A tryptophan in a loop of the target was the landmark of this site, met by side chains from both CDR1 and CDR3 of a 124-residue nanobody. The target was a putative restriction endonuclease domain-containing protein from Cyanophyceae, possibly just one domain of it.

Target: MAPPLLVVKVVSPGAENHRRDYFEKRNQYEWRGIAEYWMLDPVVGQMTVLGLTPQGYSEAIFVGEAVVESPSFPDWSLTAEAMLALG

Starting nanobody: QVQLQESGGGLVQTGGSLRLSCKASGRTDAILPTAWSRQAPGKQREFVASIFFIGNLTYYSGSVKGRFTVSRDNAKETVYLQMNDLKPEDSAVYYCAALLLIPYDDDYVLEEYWGRGTQVTVSS

Here is the predicted structure of the unmutated complex.
């Protein structure tokens, strides 16, 4: 099976969860070739969006009504506030 | 998986109104947003409107803002597009689409599903 195009994680607070989500899982998904990895932090009110490049994941941060245009799903306008409502 | 079926298209005169329906069946509890897109002959498909089921947040393209309204009826698993003040340039096949959150490891993946479309034709 081909790797998925976009993985979404709702992050949990705490240093161990931060290491897992922002380091361990980030590395695993990068190695698997997952095109986009989105980490949603509803407590802080922000999303960290990772996009795969030839040099690995490139990072951007979105909040509020900011629209994230996904190369994987170009027909959709997804805002940080809408995604963060998951958490 | 989910199946989406559009209905309500047809022929209408300029200035008229139509209401499109998108009925969802299957794993409807996994749907995060539903959107309407449209495609006229020889043109690229374009976004029209979307609604997120959590919070009922709605978004519209600039070309339809103020004329079209997207809404949801949870009991009927149906999303609507009310189209008012229709213009010939609104003529297109209108598609309903959904993004689903599907479990993947400890996380989720997004999967995209599309309906078959319904024709809207606005005569001058």
């Amino acid at each position: 099976m081909a790797p998925p195009l976009l993985v979404v994680k709702v992050v949990s607070p705490g240093a161990e969860n931060h290491r897992r989500d922002y380091f361990e899982k980030r590395n695993q998904y990068e190695w698997r070739g997952i095109a986009e990895y989105w980490m949603l932090d509803p407590v802080v009110g922000q999303m960290t969006v990772l996009g795969l490049t030839p040099q690995g994941y490139s990072e951007a941060i979105f909040v509020g009504e900011a629209v994230v245009e996904s190369p994987s799903f170009p027909d959709w306008s997804l805002t940080a506030e809408a995604m963060l409502a998951l958490g | 998986q989910v199946q989406l079926q559009e209905s309500g298209g047809g022929l209408v005169q300029t200035g008229g109104s139509l209401r499109l329906s998108c009925k969802a069946s299957g794993r409807t509890d996994a749907i995060l947003p539903t959107a309407w897109s449209r495609q006229a002959p020889g043109k690229q498909r374009e976004f029209v409107a979307s609604i997120f089921f959590i919070g009922n947040l709605t978004y519209y393209s600039g070309s339809v803002k103020g004329r079209f309204t997207v809404s949801r009826d949870n009991a009927k698993e149906t999303v609507y597009l009310q189209m008012n003040d229709l213009k010939p340039e609104d003529s297109a096949v209108y598609y309903c689409a959904a993004l689903l959150l599907i479990p993947y490891d400890d996380d989720y993946v997004l999967e995209e599903y599309w309906g078959r479309g319904t024709q809207v034709t606005v005569s001058s």

Numbering is sequential along each chain, with no antibody scheme. All structures and outcomes were computed from predicted interfaces, and none was measured.

Around that tryptophan, W76, the target offered F73, L78 and a helix bearing A82, M83 and L86. A strand from L6 to V10 paired with the nanobody's CDR3, and another helix presented K25, Y29 and R32. Each variant was built on the best design so far, the reference, and compared with it. All mutations were in the binder.

## Positions 57 and 97

The L57S+A97V variant was predicted to bind about as well as the reference. In CDR2, serine gave up the leucine's packing against target E81 and A82, while in CDR3 valine touched target W76 as alanine had. The salt bridge from framework R45 to target D75 also lapsed, at no evident net cost. Neither mutation was kept.

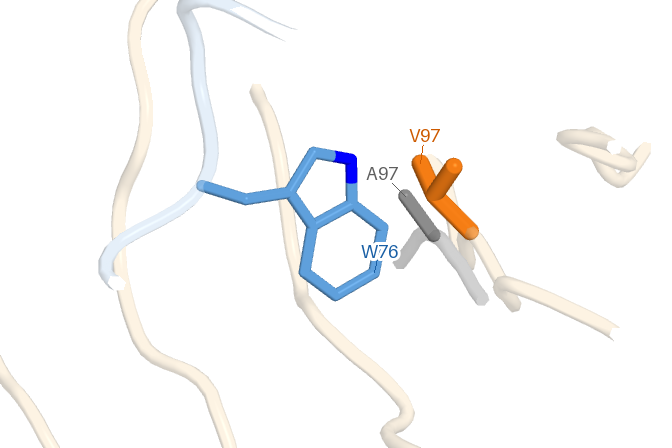
A97V beside target W76, with the old side chain in gray, the new one in orange and target residues in blue. In every panel, a dashed line is a polar contact in that particular model; the discussion ignores those that don't recur across predictions.

## Positions 52 and 105

Under F52S+D105M, predicted binding was far worse. F52 in CDR2 had covered target L78 and A82, whereas serine only grazed A85. In CDR3, methionine lay against target R32 but could not replace the aspartate's salt bridges to K25 and R32. Either loss could have been responsible.

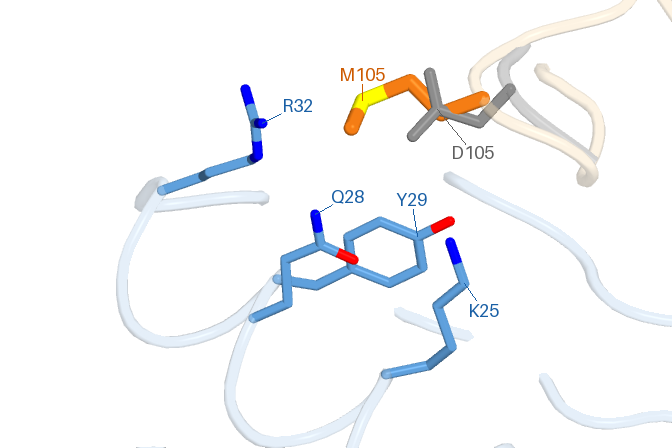
D105M with target K25, Q28, Y29 and R32.

## Positions 33 and 105

The computed verdict on P33A+D105E was improved binding. Alanine in CDR1 still touched target W76, glutamate kept the salt bridges to target K25 and R32, and binder Y104 gained packing on target Y29. The longer acid may have let CDR3 settle more comfortably, though removing the proline could also have helped. This became the reference.

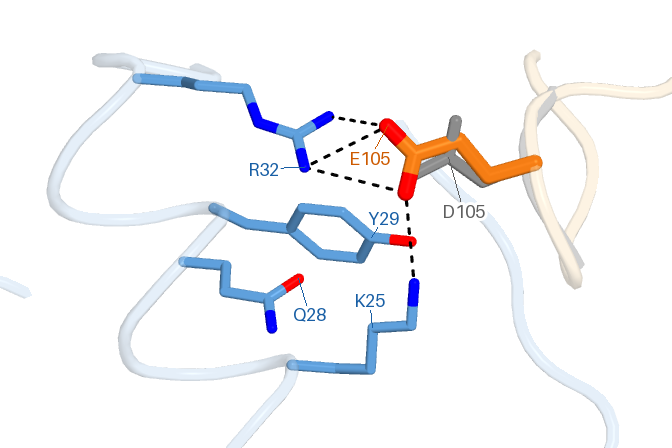
D105E with target K25, Q28, Y29 and R32.

## Positions 35 and 101

A35S+L101I was about the equal of the reference in predicted binding. Serine in CDR1 stayed against target W76. Isoleucine in CDR3 held on to target L86 but no longer reached V8, and binder Y104 lost some packing. These modest changes in shape seemed tolerated, but were not carried forward.

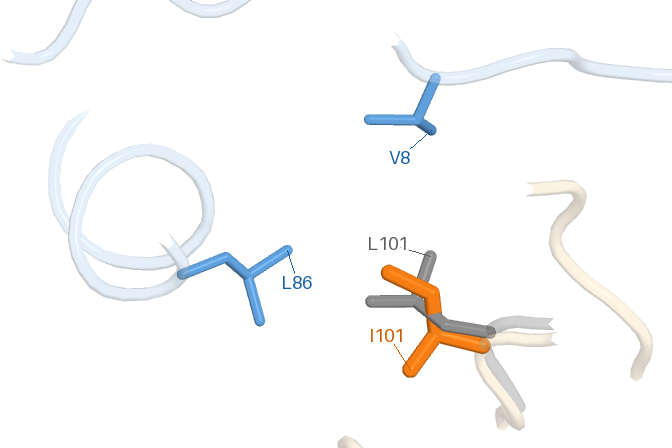
L101I with target V8 and L86.

## Positions 109 and 112

With V109I+E112S, both in CDR3, modelled binding was worse. Isoleucine sat on target P4 just as valine had. Serine stayed against target F73 and removed a negative charge close to D75, which might have seemed helpful. Binder Y104 slipped off target Y29, but the contacts offered no clear explanation.

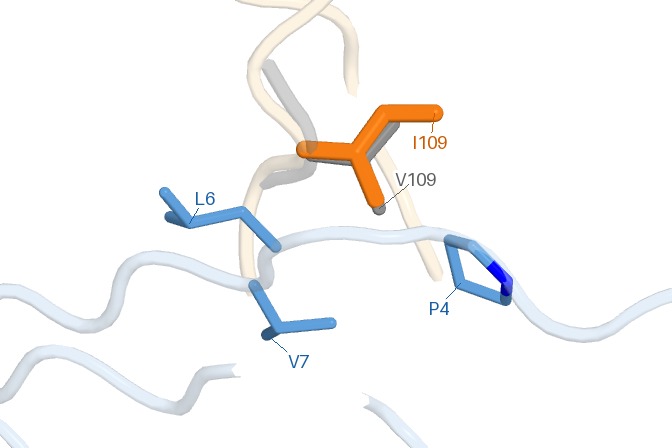
V109I with target P4, L6 and V7.

## Positions 101, 108 and 110

For L101Y+Y108L+L110F, the prediction was reduced binding. These CDR3 mutations preserved the packing at 101 and the backbone hydrogen bond from 108 to target V8. Phenylalanine at 110 reached further, to target W38 and M83, but the leucine's backbone hydrogen bond to L6 was lost, and binder L99 left target L78. The extra bulk may have pried the strands apart.

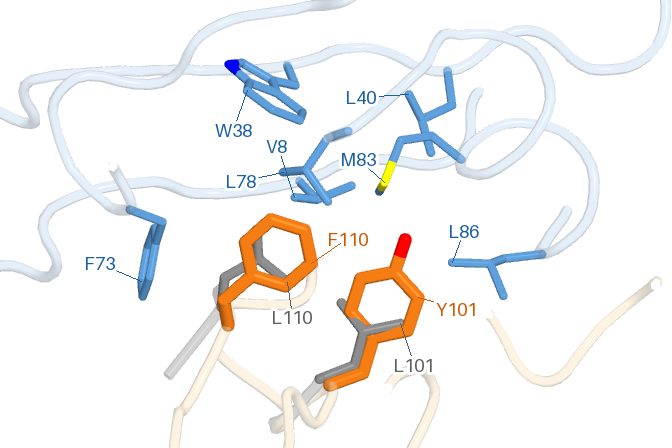
L110F and L101Y with target V8, W38, L40, F73, L78, M83 and L86.

## Positions 57 and 102

The L57F+I102L variant was predicted to be a better binder than the reference. In CDR2, leucine had been touching only target A82, and the phenylalanine ring covered E81 as well. Position 102 in CDR3 made no lasting contact with either side chain. Broader coverage of the helix was the visible gain, although an indirect effect of I102L remained possible. Both were carried forward.

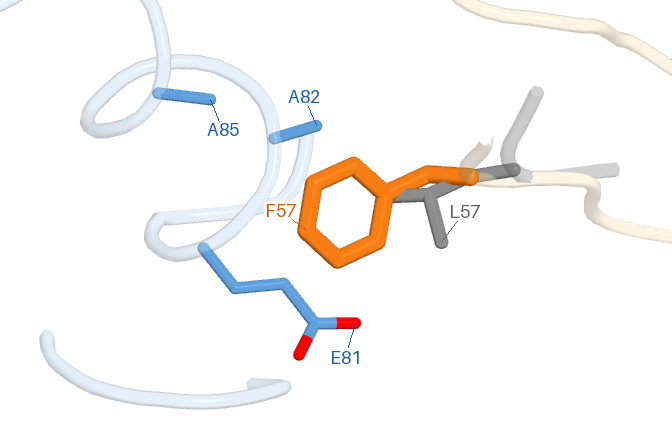
L57F with target E81, A82 and A85.

## Positions 59 and 104

Under Y59G+Y104K, computed binding fell sharply. Y59 in CDR2 had hydrogen-bonded to target T79 and E81, and Y104 in CDR3 had packed among target P4, V7, Y29 and I34 while hydrogen-bonding to R32. Neither replacement engaged the target, and binder E105 lost its salt bridges. Lysine was probably also a poor match for a patch already positively charged.

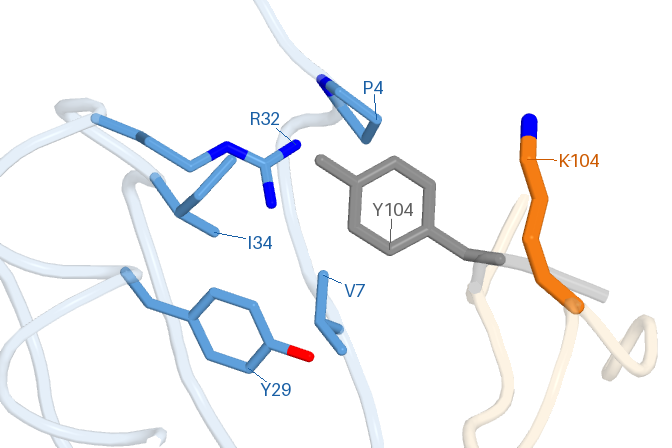
Y104K with target P4, V7, Y29, R32 and I34.

## Positions 99 and 101

The verdict on L99S+L101G was greatly reduced predicted binding, with no reliable placement of the nanobody. In the reference, CDR3 L99 had packed against target F73, W76 and L78, and L101 against V8 and L86. Serine and glycine presumably left too little to cover this hydrophobic surface.

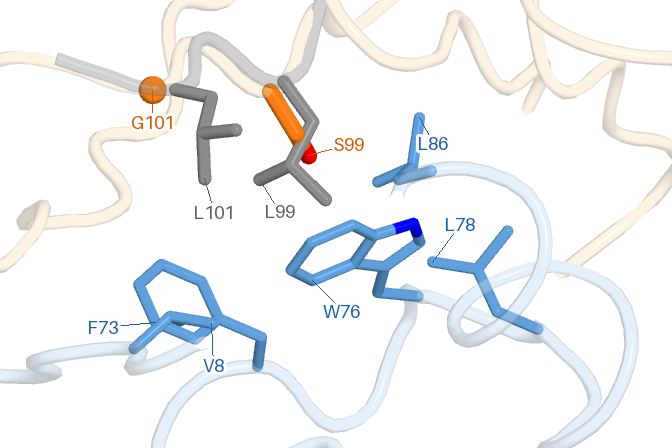
L99S and L101G with target V8, F73, W76, L78 and L86.

## Positions 52, 99 and 105

F52S+L99R+E105L gave a far worse predicted binder than the reference. Serine again gave up the packing of F52, and leucine at 105 could form no salt bridges. Arginine hydrogen-bonded to the backbone of target F73 and W76, but put a charge where leucine had made hydrophobic contacts. Binder Y59 also lost its hydrogen bonds, so the damage was widely spread.

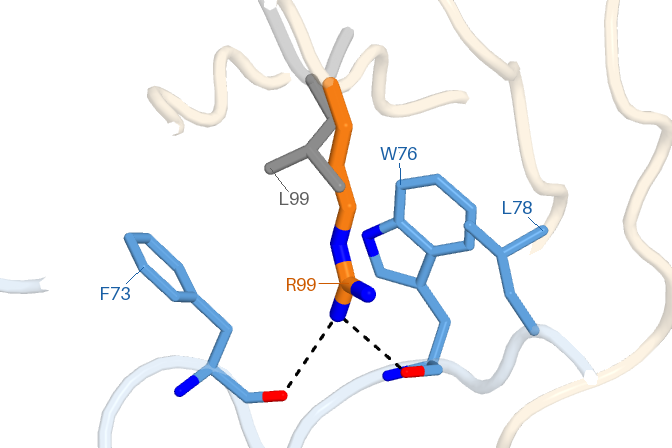
L99R with target F73, W76 and L78.

## Positions 99 and 107

With L99M+D107E, modelled binding was much worse, conservative as both mutations looked. Methionine kept target F73 and W76 but missed L78. Glutamate in CDR3 retained the aspartate's hydrogen bond to target Y29 but not its salt bridge to K9, and binder E105 lost target K25. The length of the acid at 107 may therefore have mattered as well as its charge.

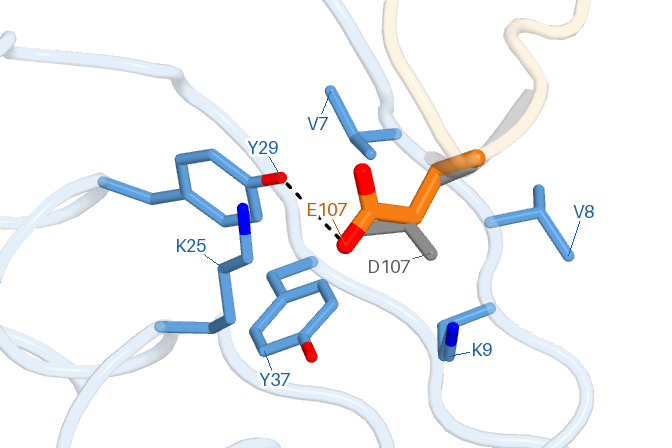
D107E with target V7, V8, K9, K25, Y29 and Y37.

## Positions 57 and 112

The computed result for F57Q+E112K was greatly reduced binding. Glutamine only brushed target E81, giving up the ring's packing on the helix. Lysine stayed against target F73 but lost the glutamate's hydrogen bond to W76. It formed no salt bridge with nearby target D75, and the one from binder R45 disappeared, so reversing the charge brought no visible benefit.

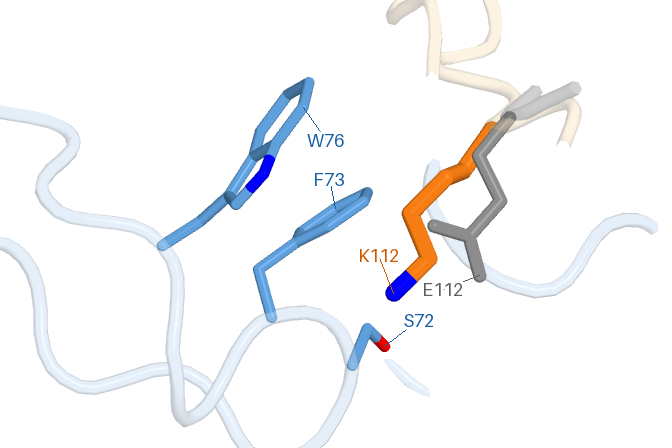
E112K with target S72, F73 and W76.

## Positions 54 and 99

The I54H+L99I variant was expected to bind about as well as the reference. Histidine in CDR2 kept target A85 and added L86, while isoleucine at 99 retained only W76. Either the changes offset each other, or an aliphatic side chain at 99 could manage without F73 and L78. The reference stood.

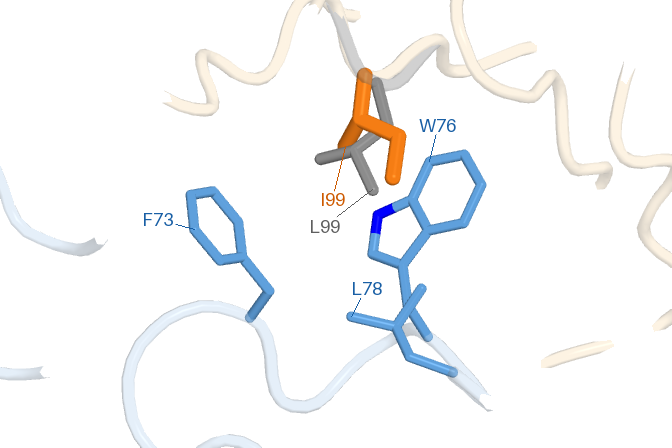
L99I with target F73, W76 and L78.

## Positions 32, 34 and 112

Under L32F+T34V+E112D, predicted binding was better. In CDR1, phenylalanine took over the leucine's packing on target M83 and L86, and valine, like threonine, scarcely touched W76. Aspartate kept the hydrogen bond to target W76, packed against it as well as F73, and no longer crowded D75. Binder A33, L99 and L101 each lost some packing. Less repulsion and a larger hydrophobic side chain at 32 were both plausible causes. This became the reference.

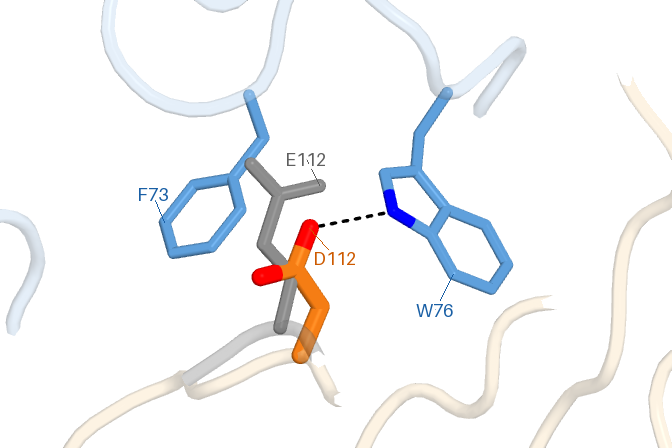
E112D with target F73 and W76.

## Positions 35 and 110

For A35V+L110D, the prediction was greatly reduced binding, and the nanobody could not be placed with confidence. A35 had sat against target W76, where valine may have been too bulky. L110 had paired with the backbone of target L6 and packed on L6 and F73, a setting likely to be hostile to a charged aspartate.

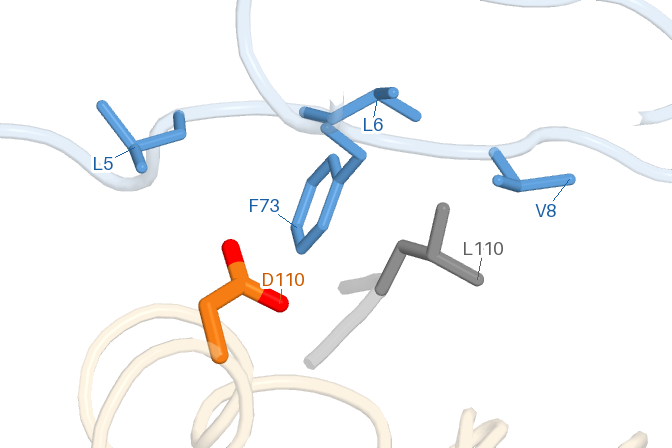
L110D, with the variant laid onto the reference's pose, beside target L5, L6, V8 and F73.

## Positions 104 and 107

Y104V+D107M was a far worse binder than the reference in the prediction. Valine made none of the tyrosine's contacts. Methionine still touched target V7, but lost the aspartate's salt bridge to K9 and hydrogen bond to Y29. Binder E105 again let go of target K25, suggesting that these CDR3 neighbors held one another in place.

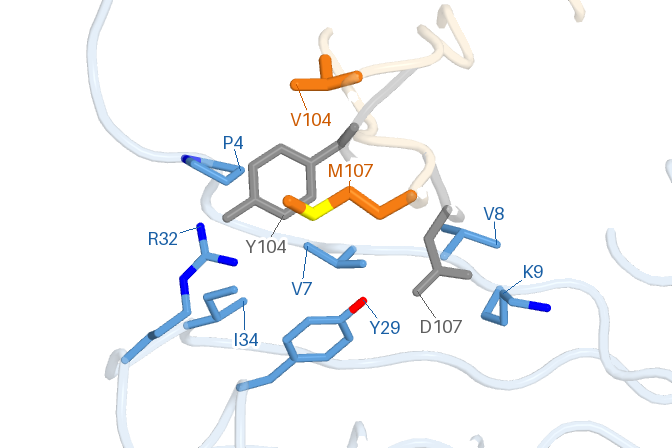
D107M and Y104V with target P4, V7, V8, K9, Y29, R32 and I34.

## Positions 34, 104 and 107

With V34I+Y104S+D107N, computed binding was far worse. Isoleucine at 34 remained marginal to the interface, and serine at 104 had no stable hold on the target. Asparagine preserved the aspartate's packing and its hydrogen bond to target Y29, but lacked the charge to pair with K9. Keeping the shape at 107 was not enough with both that charge and the tyrosine gone.

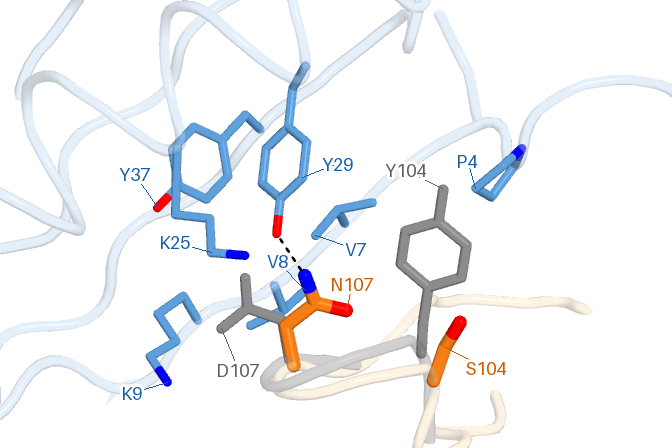
D107N and Y104S with target P4, V7, V8, K9, K25, Y29 and Y37.

## Positions 106, 107 and 108

The modelled verdict on D106G+D107I+Y108N was greatly reduced binding, with no trustworthy arrangement of the complex. D106 had only skimmed target K25, but D107 had engaged K9 and Y29, and Y108 had paired with the backbone of V8. Removing both acids and introducing a flexible glycine may have unsettled this stretch of CDR3.

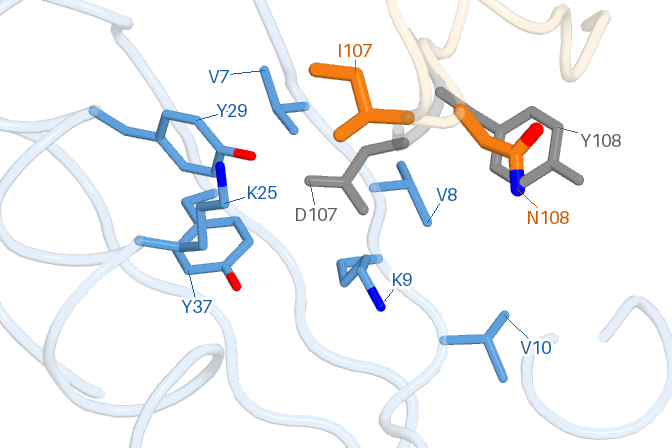
D107I and Y108N with target V7, V8, K9, V10, K25, Y29 and Y37.

## Positions 59, 99 and 105

The Y59S+L99W+E105Y variant was predicted to bind far worse than the reference. Tryptophan added target W38 and F73 to the leucine's W76 and L78. However, serine lost the hydrogen bonds to target T79 and E81, and tyrosine lost the salt bridges to K25 and R32. Whatever the larger ring offered did not compensate.

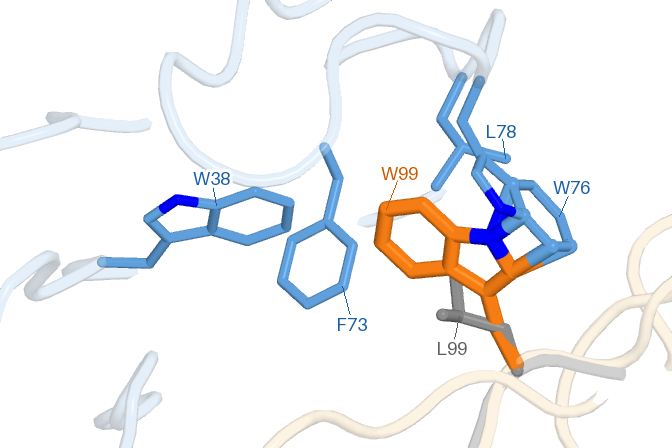
L99W with target W38, F73, W76 and L78.

## The resulting design

The best design carried L32F+P33A+T34V+L57F+I102L+D105E+E112D. It had a confidently modelled interface and was predicted to bind far better than the starting nanobody.

Final nanobody: QVQLQESGGGLVQTGGSLRLSCKASGRTDAIFAVAWSRQAPGKQREFVASIFFIGNFTYYSGSVKGRFTVSRDNAKETVYLQMNDLKPEDSAVYYCAALLLLPYEDDYVLEDYWGRGTQVTVSS

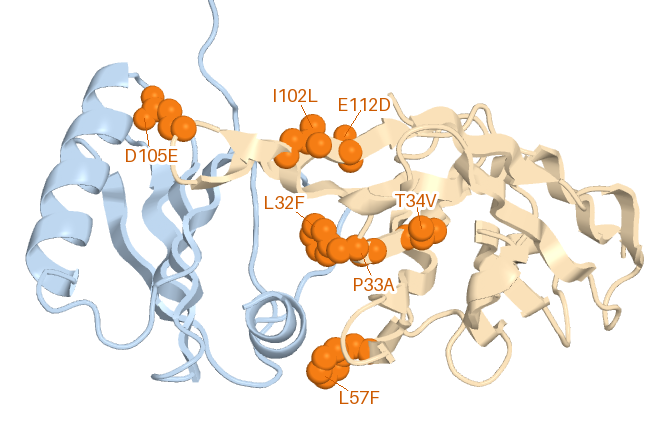
The whole final complex, with the target in pale blue, the binder in pale orange and side chains that differ from the start as orange spheres.

## What this target wanted

Mutations always came in groups, so preferences at single positions remained inferences. In CDR3, the predictions favored a tyrosine at 104, packed among target P4, V7, Y29 and I34. They favored an acid at 105 for target K25 and R32, with glutamate in the best design, and specifically aspartate at 107 for K9 and Y29. Binder 108 and 110 supplied backbone pairing with the target strand, and leucine suited 110.

On the hydrophobic face, the predictions favored leucine or isoleucine at 99 and 101, a small residue at 35 against target W76, and phenylalanine at 32, 52 and 57 along the region from target L78 to L86. At the edges, they favored tyrosine at 59 for target T79 and E81, and a short acid at 112 that could hydrogen-bond to W76 without crowding D75.

The changes to avoid, by these predictions, were removing the aromatic rings at 52, 59 or 104, neutralizing 105 or 107, placing charge at 99 or 110, and adding bulk at the expense of strand pairing.